Biochemist: Which surface does this antibody Fv cover? Its target is a two-component transcriptional regulator from Pseudomonadota, possibly just one domain.

Target: MDTLTLDPSSHRVTVDGEALEMGPTEFRLLHFFMTHPERVYSRSQLLDRVWGRNTYVEERTVDVHILRLRKVLAPSGCDRFVQTVRGAGYRFSLQA

Starting Fv: VH: QVQLVESGGGVVRPGRSLRLSCAASGFTFDWFYMNWVRQAPGKGLEWVAYINDEGDEKYYRDSVKGRFTISRDDSKNTLYLQMNSLRTEDTAVYYCARMNRIVNTRVGKYLYFDVWGLGTTVTVSS VL: DIVMTQSPLSLSVTPGEPASISCRSSQSLLHSNGNNYLDWYLQKPGHSPQLLIYLASNRFSGVPDRFSGSGSGTEYTLKISRVEAEDVGVYYCMQNFQFPLTFGQGTKLEIK

Co-folded model of the target and the binder:
Amino acid sequence: MDTLTLDPSSHRVTVDGEALEMGPTEFRLLHFFMTHPERVYSRSQLLDRVWGRNTYVEERTVDVHILRLRKVLAPSGCDRFVQTVRGAGYRFSLQA
Amino acid sequence: QVQLVESGGGVVRPGRSLRLSCAASGFTFDWFYMNWVRQAPGKGLEWVAYINDEGDEKYYRDSVKGRFTISRDDSKNTLYLQMNSLRTEDTAVYYCARMNRIVNTRVGKYLYFDVWGLGTTVTVSS
Amino acid sequence: DIVMTQSPLSLSVTPGEPASISCRSSQSLLHSNGNNYLDWYLQKPGHSPQLLIYLASNRFSGVPDRFSGSGSGTEYTLKISRVEAEDVGVYYCMQNFQFPLTFGQGTKLEIK
């Protein structure tokens, strides 16, 4: 029902055709998740993949941006796809 | 300013080698799959090779398999095509093509060539 | 390999008149996900190819609405409702259903 679509060339995100605005970090985070679904990533792994290697950003910054991403997705219900796996990290899963 | 610029073309005799490069700018290179597509003089488009975003999945058309190697260096934002044992039928303009990957929660992914370079000319003649 | 066959291979059209290009595949391009993996490209004289239509019927960003794609399975059509001078070039269908990726032979569109 709620089809979340991401287009990396146009930097556009839509839910059922309606545009969804987000910051550039939330976009990169969502892009990583949607291209690597069903796998658990630790905060350290997300830092490396989304912020890049040699970043000096604290691991807790990942949690801030996960919350921001969930907030942007929440009106559509698509925040259900961004899951916390207690003690391990985060996962993007279609099995919400 | 999304841009793909090919280089490394030239005139060579059959049996020789060339290495084509495609310099990418204006976009996050490691988000995209990349391809080489060629066009012989006066002829249609012909797909040559594909490499995915991780660089671990590659496909080739049968006529170049074993002779050509596609590769990418994401630290340099560059796509390569190593062409060995060149034949006269390899004569063509070679285009670098970016393959966009749209993802969604229903279908998964779909792909298309959304950005093309200007091409570099390879001529193989005796 | 999936063979893509275009017809006609050449087309002369009076400006303002419609044009239609057919593309036939040697096997179905309809995926179990409901999409037809058929794209249309235009190569204008002296230029690199550019995307017009993806997944049989979706117009790429910036493509005028006079271009439309239709079809399913093994038969696909690109239509131009009113041909303009800027539409001159060679039109290619391409299947993106399986490797190797294959193009049709091309259809050259000219203005009368």
């Amino acid at each position: 029902m709620d089809t979340l679509t991401l287009d990396p060339s146009s930097h556009r995100v839509t839910v059922d055709g309606e545009a969804l605005e987000m910051g550039p970090t939330e976009f990169r985070l969502l892009h990583f998740f949607m291209t690597h679904p069903e796998r658990v990533y630790s905060r350290s792994q997300l830092l490396d993949r989304v912020w890049g290697r040699n970043t000096y950003v604290e691991e807790r910054t990942v949690d801030v941006h996960i919350l921001r991403l969930r907030k942007v997705l929440a009106p559509s219900g698509c925040d259900r796809f961004v899951q916390t796996v207690r003690g391990a990290g985060y996962r993007f899963s279609l099995q919400a | 300013q999304v841009q793909l610029v090919e280089s490394g073309g030239g005139v060579v005799r059959p049996g020789r080698s060339l290495r084509l490069s495609c310099a990418a700018s204006g976009f996050t290179f490691d988000w995209f799959y990349m391809n080489w597509v060629r066009q012989a003089p006066g002829k249609g488009l012909e797909w040559v090779a594909y490499i995915n975003d991780e660089g671990d999945e590659k496909y080739y058309r049968d006529s170049v398999k074993g002779r050509f190697t596609i590769s990418r260096d994401d630290s340099k934002n560059t796509l390569y095509l190593q062409m060995n044992s060149l034949r006269t039928e390899d004569t063509a303009v070679y285009y670098c093509a970016r393959m966009n990957r749209i993802v969604n929660t229903r279908v998964g992914k779909y792909l298309y060539f959304d950005v093309w370079g200007l091409g570099t000319t390879v001529t193989v003649s005796s | 390999d999936i063979v893509m066959t275009q017809s006609p291979l050449s087309l002369s059209v009076t400006p303002g008149e419609p044009a239609s290009i057919s593309c036939r595949s040697s096997q179905s391009l309809l995926h179990s996900n409901g999409n037809n993996y058929l794209d249309w490209y235009l190569q204008k004289p002296g230029h690199s190819p550019q995307l017009l239509i993806y997944l049989a019927s979706n117009r790429f960003s910036g493509v005028p609405d006079r271009f439309s794609g239709s079809g399913s399975g093994t038969e696909y059509t690109l239509k131009i409702s009113r041909v303009e001078a800027e539409d001159v070039g060679v039109y290619y269908c391409m299947q993106n259903f399986q490797f190797p990726l294959t193009f049709g032979q091309g259809t050259k569109l000219e203005i009368k």

Structural biologist: It covers the N-terminal strand, the following loop and neighboring helices. All structures and binding effects here are computed, with no experimental measurements behind them. Binder residues carry HC or LC, for heavy or light chain, and unmarked residues are the target's. Numbering is sequential along each chain, and the parent is the best design so far.

Biochemist: HC N104 rests against T3 and T5. Tell me if HC N104->I compromises binding.

Structural biologist: No, predicted binding is about the same, and the parent stays. Isoleucine keeps only T5, while HC R106 loses its hydrogen bond to T3 and nears the like-charged R80. Those T3 contacts seem dispensable.

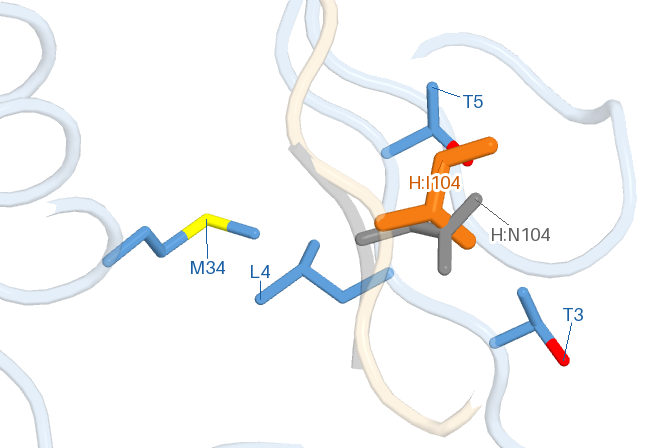
HC N104->I beside T3 and T5, with the old side chain gray, the new one orange and target residues blue. The close-ups each come from a single predicted structure, whose polar contacts are dashed; the text counts only contacts that most of the models share.

Biochemist: HC R101 touches T35, HC N104 touches T3 and T5, and HC R106 hydrogen-bonds to T3. Is binding worse or better with HC R101->M, HC N104->T and HC R106->S?

Structural biologist: Worse, by prediction. Methionine keeps T35 and threonine keeps T3, which serine only grazes. The binder shifts, moving HC W31 from P8, H11 and F27 toward F32, R49 and V50. No single substitution can be blamed.

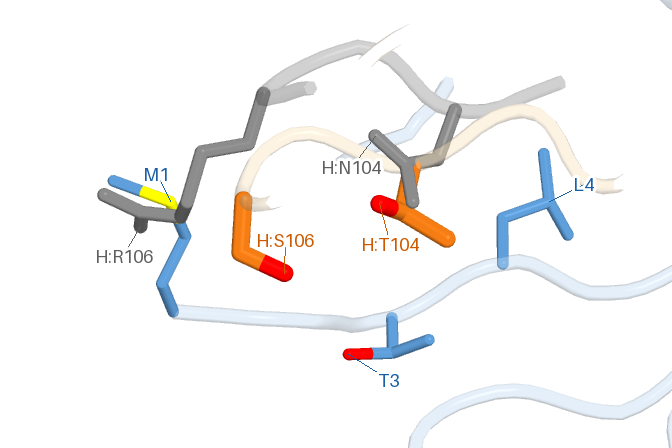
HC N104->T and HC R106->S near T3, with the parent laid onto the new pose.

Biochemist: HC R98 grazes S9, HC T105 grips the D2 and L4 backbone, and HC R106 and HC D114 hydrogen-bond to T3 and S9, respectively. Do HC R98->L, HC T105->Q, HC R106->W and HC D114->K leave binding better or worse?

Structural biologist: Far worse in the prediction, with no reliable placement of the binder. Glutamine may not fit where threonine nestles among L4, F81, F92 and L94, but that is conjecture.

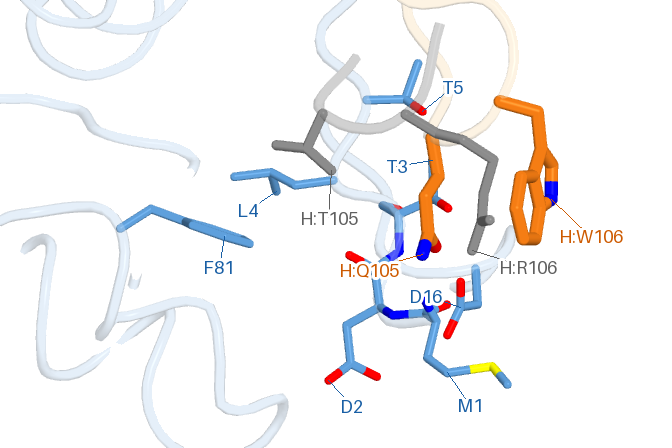
HC T105->Q and HC R106->W near T3, L4 and F81, laid onto the parent's pose.

Biochemist: HC E54 forms a salt bridge with R49, while HC R98, HC R101 and HC N104 border S9, T35 and the strand. Is binding better after HC E54->Q, HC R98->T, HC R101->S and HC N104->T, or not?

Structural biologist: It's predicted to be worse. The binder shifts: glutamine hydrogen-bonds to R39 and serine to the M34 backbone, HC T104 touches T3, and HC T98 has no stable partner. HC D30 takes over R49, so losing the original charge pair may contribute to the move.

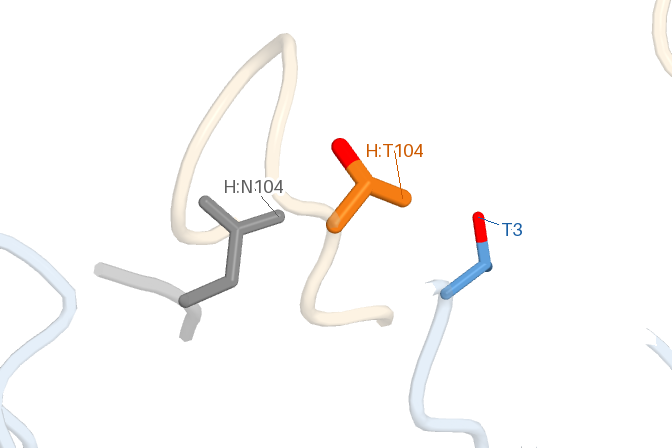
HC N104->T beside T3, with the parent laid onto the new pose.

Biochemist: HC W31 lies against P8, H11, F27, R28 and H31; HC N100 hydrogen-bonds to D7, and HC R106 to T3. Do HC W31->S, HC N100->P and HC R106->F make a stronger binder or a weaker one?

Structural biologist: A far weaker one, as modelled, without a trustworthy pose. Serine gives up a broad aromatic surface and proline restricts the backbone; either could matter.

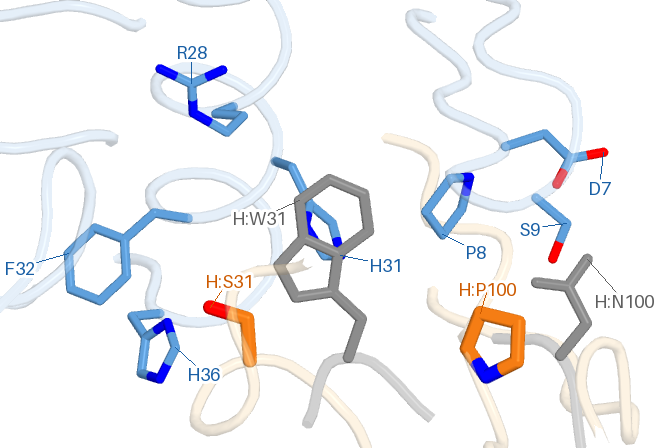
HC W31->S and HC N100->P near D7, P8, R28 and H31.

Biochemist: HC Y112 just brushes D7. Tell me if HC Y112->H compromises binding.

Structural biologist: It doesn't; it strengthens predicted binding, and this candidate becomes the parent. Histidine makes no lasting target contact and HC R106 loses its T3 hydrogen bond, so the contacts don't explain the gain.

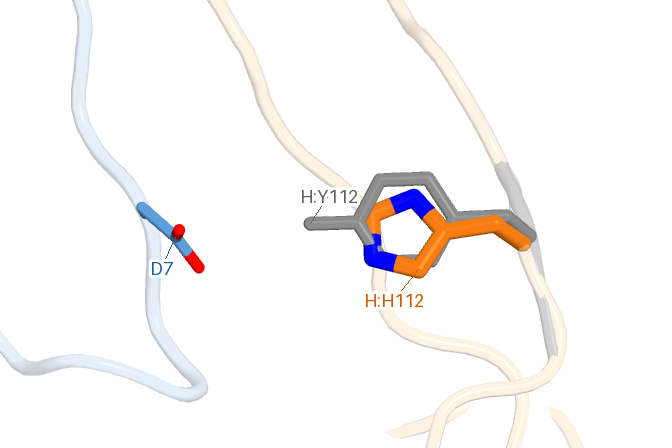
HC Y112->H near D7.

Biochemist: HC W31 now touches H11, F27, R28 and H31, while HC D53 and HC L111 have no stable target partner. Is binding worse or better with HC W31->F, HC D53->L and HC L111->D?

Structural biologist: Better, as computed, and all three carry forward. Phenylalanine keeps F27, R28 and H31, leucine takes over T35 from HC R101, and HC D111 stays unengaged. HC D30 gains a salt bridge with R28, and HC E54 meets H36. A closer fit along the helix may explain it, though no substitution is isolated.

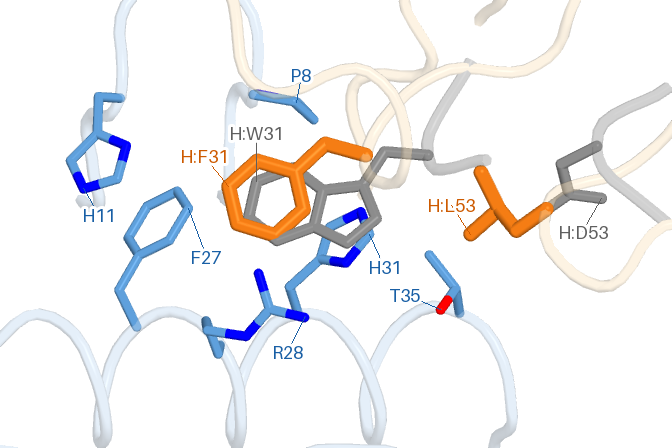
HC W31->F and HC D53->L near F27, R28, H31 and T35.

Biochemist: HC I102 touches D7; HC Y110, HC H112 and LC N58 make no consistent target contact. Tell me whether HC I102->V, HC Y110->F, HC H112->Y and LC N58->K leave binding better or worse.

Structural biologist: Better, by prediction, making this the new parent. Valine keeps D7, the restored tyrosine brushes D7 and S9, and the other two remain unengaged. These small differences offer no clear reason.

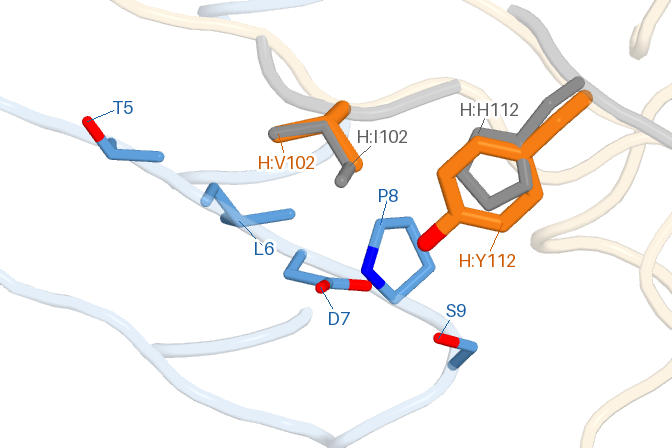
HC I102->V and HC H112->Y near D7 and S9.

Biochemist: HC D30 pairs with R28, HC F31 covers F27, R28 and H31, and HC Y112 skims D7 and S9. Is binding better after HC D30->R, HC F31->W and HC Y112->A, or not?

Structural biologist: It's expected to be far worse. Tryptophan adds H11 and alanine loses touch with the target. Arginine sits near R28, and replacing attraction with repulsion is a likely contributor.

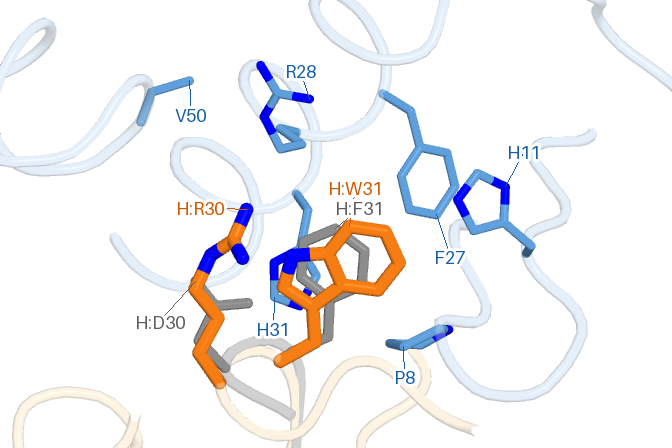
HC F31->W and HC D30->R near H11, F27, R28 and H31.

Biochemist: HC F31 lies on the helix, HC N100 hydrogen-bonds to D7 and S9, and HC Y112 skims both. HC V103 pairs with the L6 backbone and touches M34. Is the candidate with HC F31->V, HC N100->S, HC V103->L and HC Y112->R stronger or weaker?

Structural biologist: Far weaker, as modelled. Valine retains only H31 and serine only S9. Leucine adds T35, and arginine forms a salt bridge with D7 and a hydrogen bond to S9. These gains apparently cannot offset the lost aromatic packing and asparagine bonds.

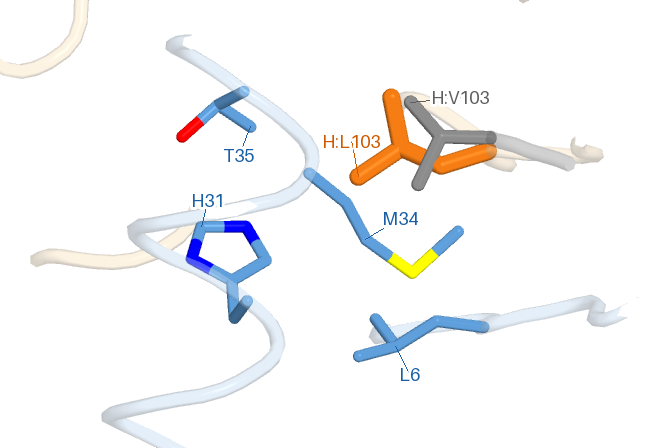
HC V103->L near L6, M34 and T35.

Biochemist: HC E54 engages H36 and R49, HC V103 meets L6 and M34, and HC R98 and HC Y112 graze S9. Tell me if HC E54->S, HC R98->Y, HC V103->T and HC Y112->F compromise binding.

Structural biologist: Yes, predicted binding suffers badly. Serine hardly reaches R49, and threonine keeps the backbone bond but loses M34. HC Y98 still grazes S9, while HC F112 disengages. Losing the salt bridge and a hydrophobic contact plausibly contributes.

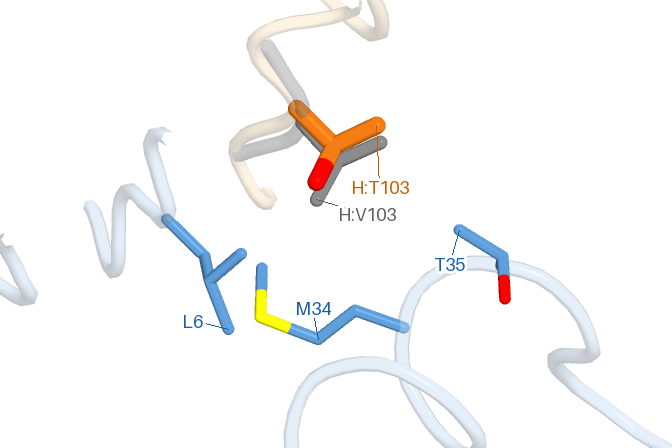
HC V103->T near L6, M34 and T35.

Biochemist: HC R98 makes only glancing contact with S9. Is binding worse or better with HC R98->H alone?

Structural biologist: Worse, by prediction. Histidine also grazes S9, and HC D114 gains a hydrogen bond there, so target contacts don't explain it. Arginine may help support the HC CDR3 loop.

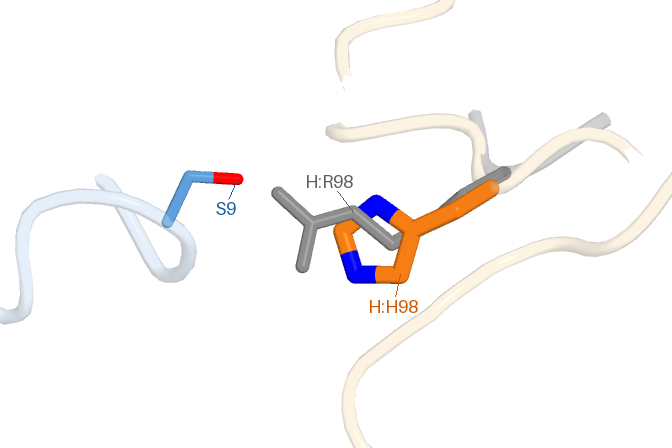
HC R98->H beside S9.

Biochemist: HC F31 covers the helix, HC N100 holds D7 and S9, HC N104 touches T3 and T5, and HC T105 sits among L4, F81, F92 and L94. Do HC F31->D, HC N100->W, HC N104->Y and HC T105->F leave binding better or worse?

Structural biologist: Far worse, as computed, with no dependable pose to read contacts from. Aspartate probably packs poorly where the ring lies, and the added aromatics may crowd the strand.

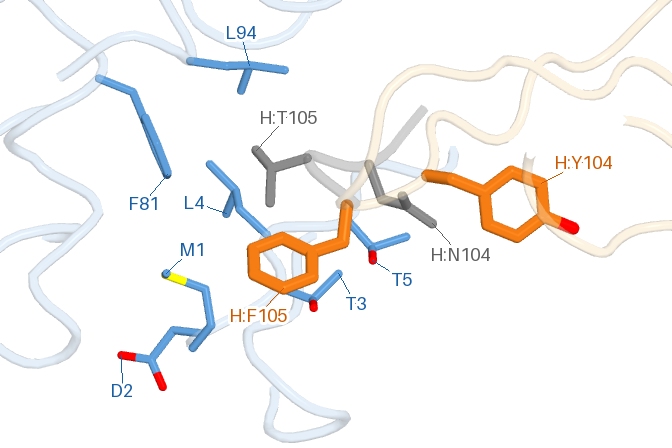
HC T105->F and HC N104->Y near T3, L4, T5 and F81, laid onto the parent's pose.

Biochemist: HC N100 hydrogen-bonds to D7 and to both the side chain and backbone of S9. Is binding better after HC N100->V, or not?

Structural biologist: No, it's predicted to be worse. Valine rests against P8 and S9, but its side chain cannot hydrogen-bond. This polar spot seems to prefer an amide, which both donates and accepts.

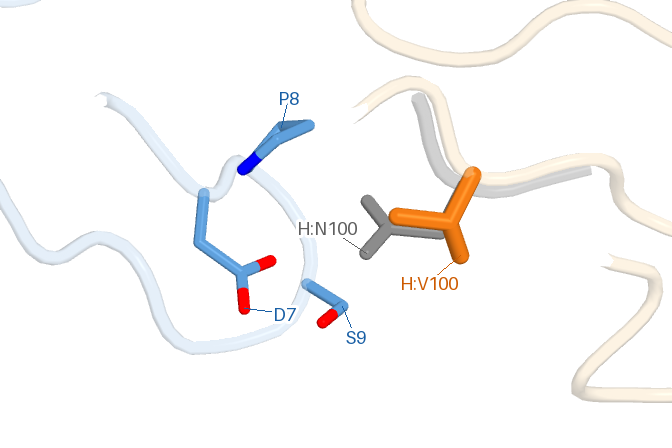
HC N100->V near D7, P8 and S9.

Biochemist: HC V103 and HC T105 pair with the L6 and L4 backbone, HC N104 touches T3 and T5, and HC R106 brushes T3. Do HC V103->L, HC N104->H, HC T105->I and HC R106->S give a stronger binder or a weaker one?

Structural biologist: A weaker one, in the prediction. The backbone pairing survives, leucine adds packing against L6 and T35, histidine keeps T3 and T5, and serine skims D2 and T3. Isoleucine occupies threonine's pocket but lacks the hydroxyl that bonds to the L4 backbone, which may be part of the cost.

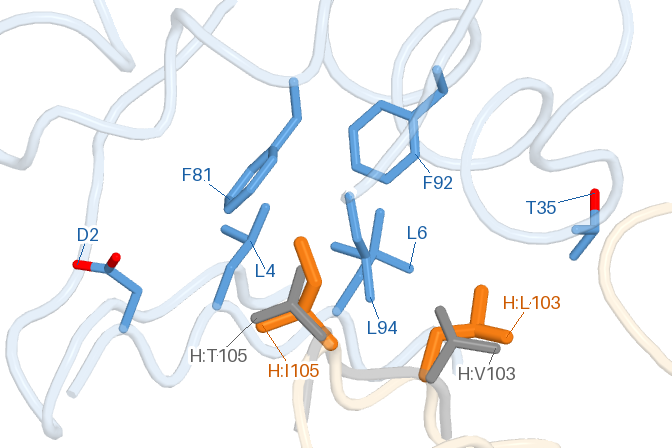
HC T105->I and HC V103->L near L4, L6, T35, F81 and F92.

Biochemist: Which candidate is best overall?

Structural biologist: The one carrying HC W31->F, HC D53->L, HC I102->V, HC Y110->F, HC L111->D and LC N58->K, with HC Y112 restored. It is predicted to bind far better than the start, with a confidently modelled interface.

Its sequence: VH: QVQLVESGGGVVRPGRSLRLSCAASGFTFDFFYMNWVRQAPGKGLEWVAYINLEGDEKYYRDSVKGRFTISRDDSKNTLYLQMNSLRTEDTAVYYCARMNRVVNTRVGKFDYFDVWGLGTTVTVSS VL: DIVMTQSPLSLSVTPGEPASISCRSSQSLLHSNGNNYLDWYLQKPGHSPQLLIYLASKRFSGVPDRFSGSGSGTEYTLKISRVEAEDVGVYYCMQNFQFPLTFGQGTKLEIK

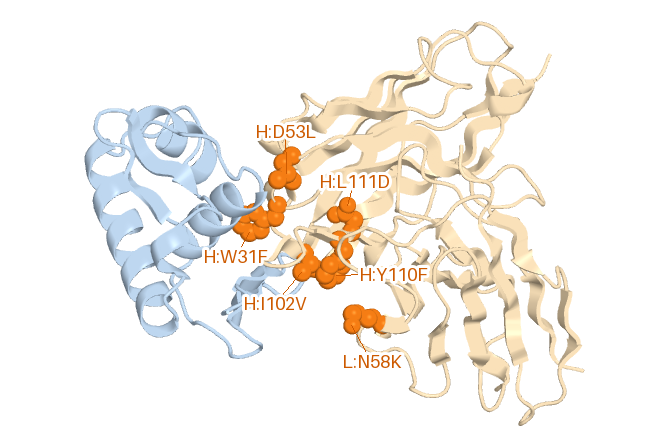
The final complex, with the target pale blue, the binder pale orange and side chains that differ from the start as orange spheres.

Biochemist: What does this target want from a binder?

Structural biologist: The predictions favor a loop paired with the target's strand, with hydrophobic HC V103 against M34 and small, hydroxyl-bearing HC T105 at L4. Beside it, they favor the amide of HC N100 at D7 and S9, and keeping HC R98. On the helical side, they favor aromatic HC F31, nonpolar HC L53 against T35, and acidic HC D30 and HC E54 facing R28 and R49. Of these preferences, only HC R98 and HC N100 rest on single substitutions; the others are inferred from combinations. The predictions argue against positive charge beside R28, bulky replacements for HC T105, and trading the hydrogen bonds at D7 and S9 for hydrophobic packing.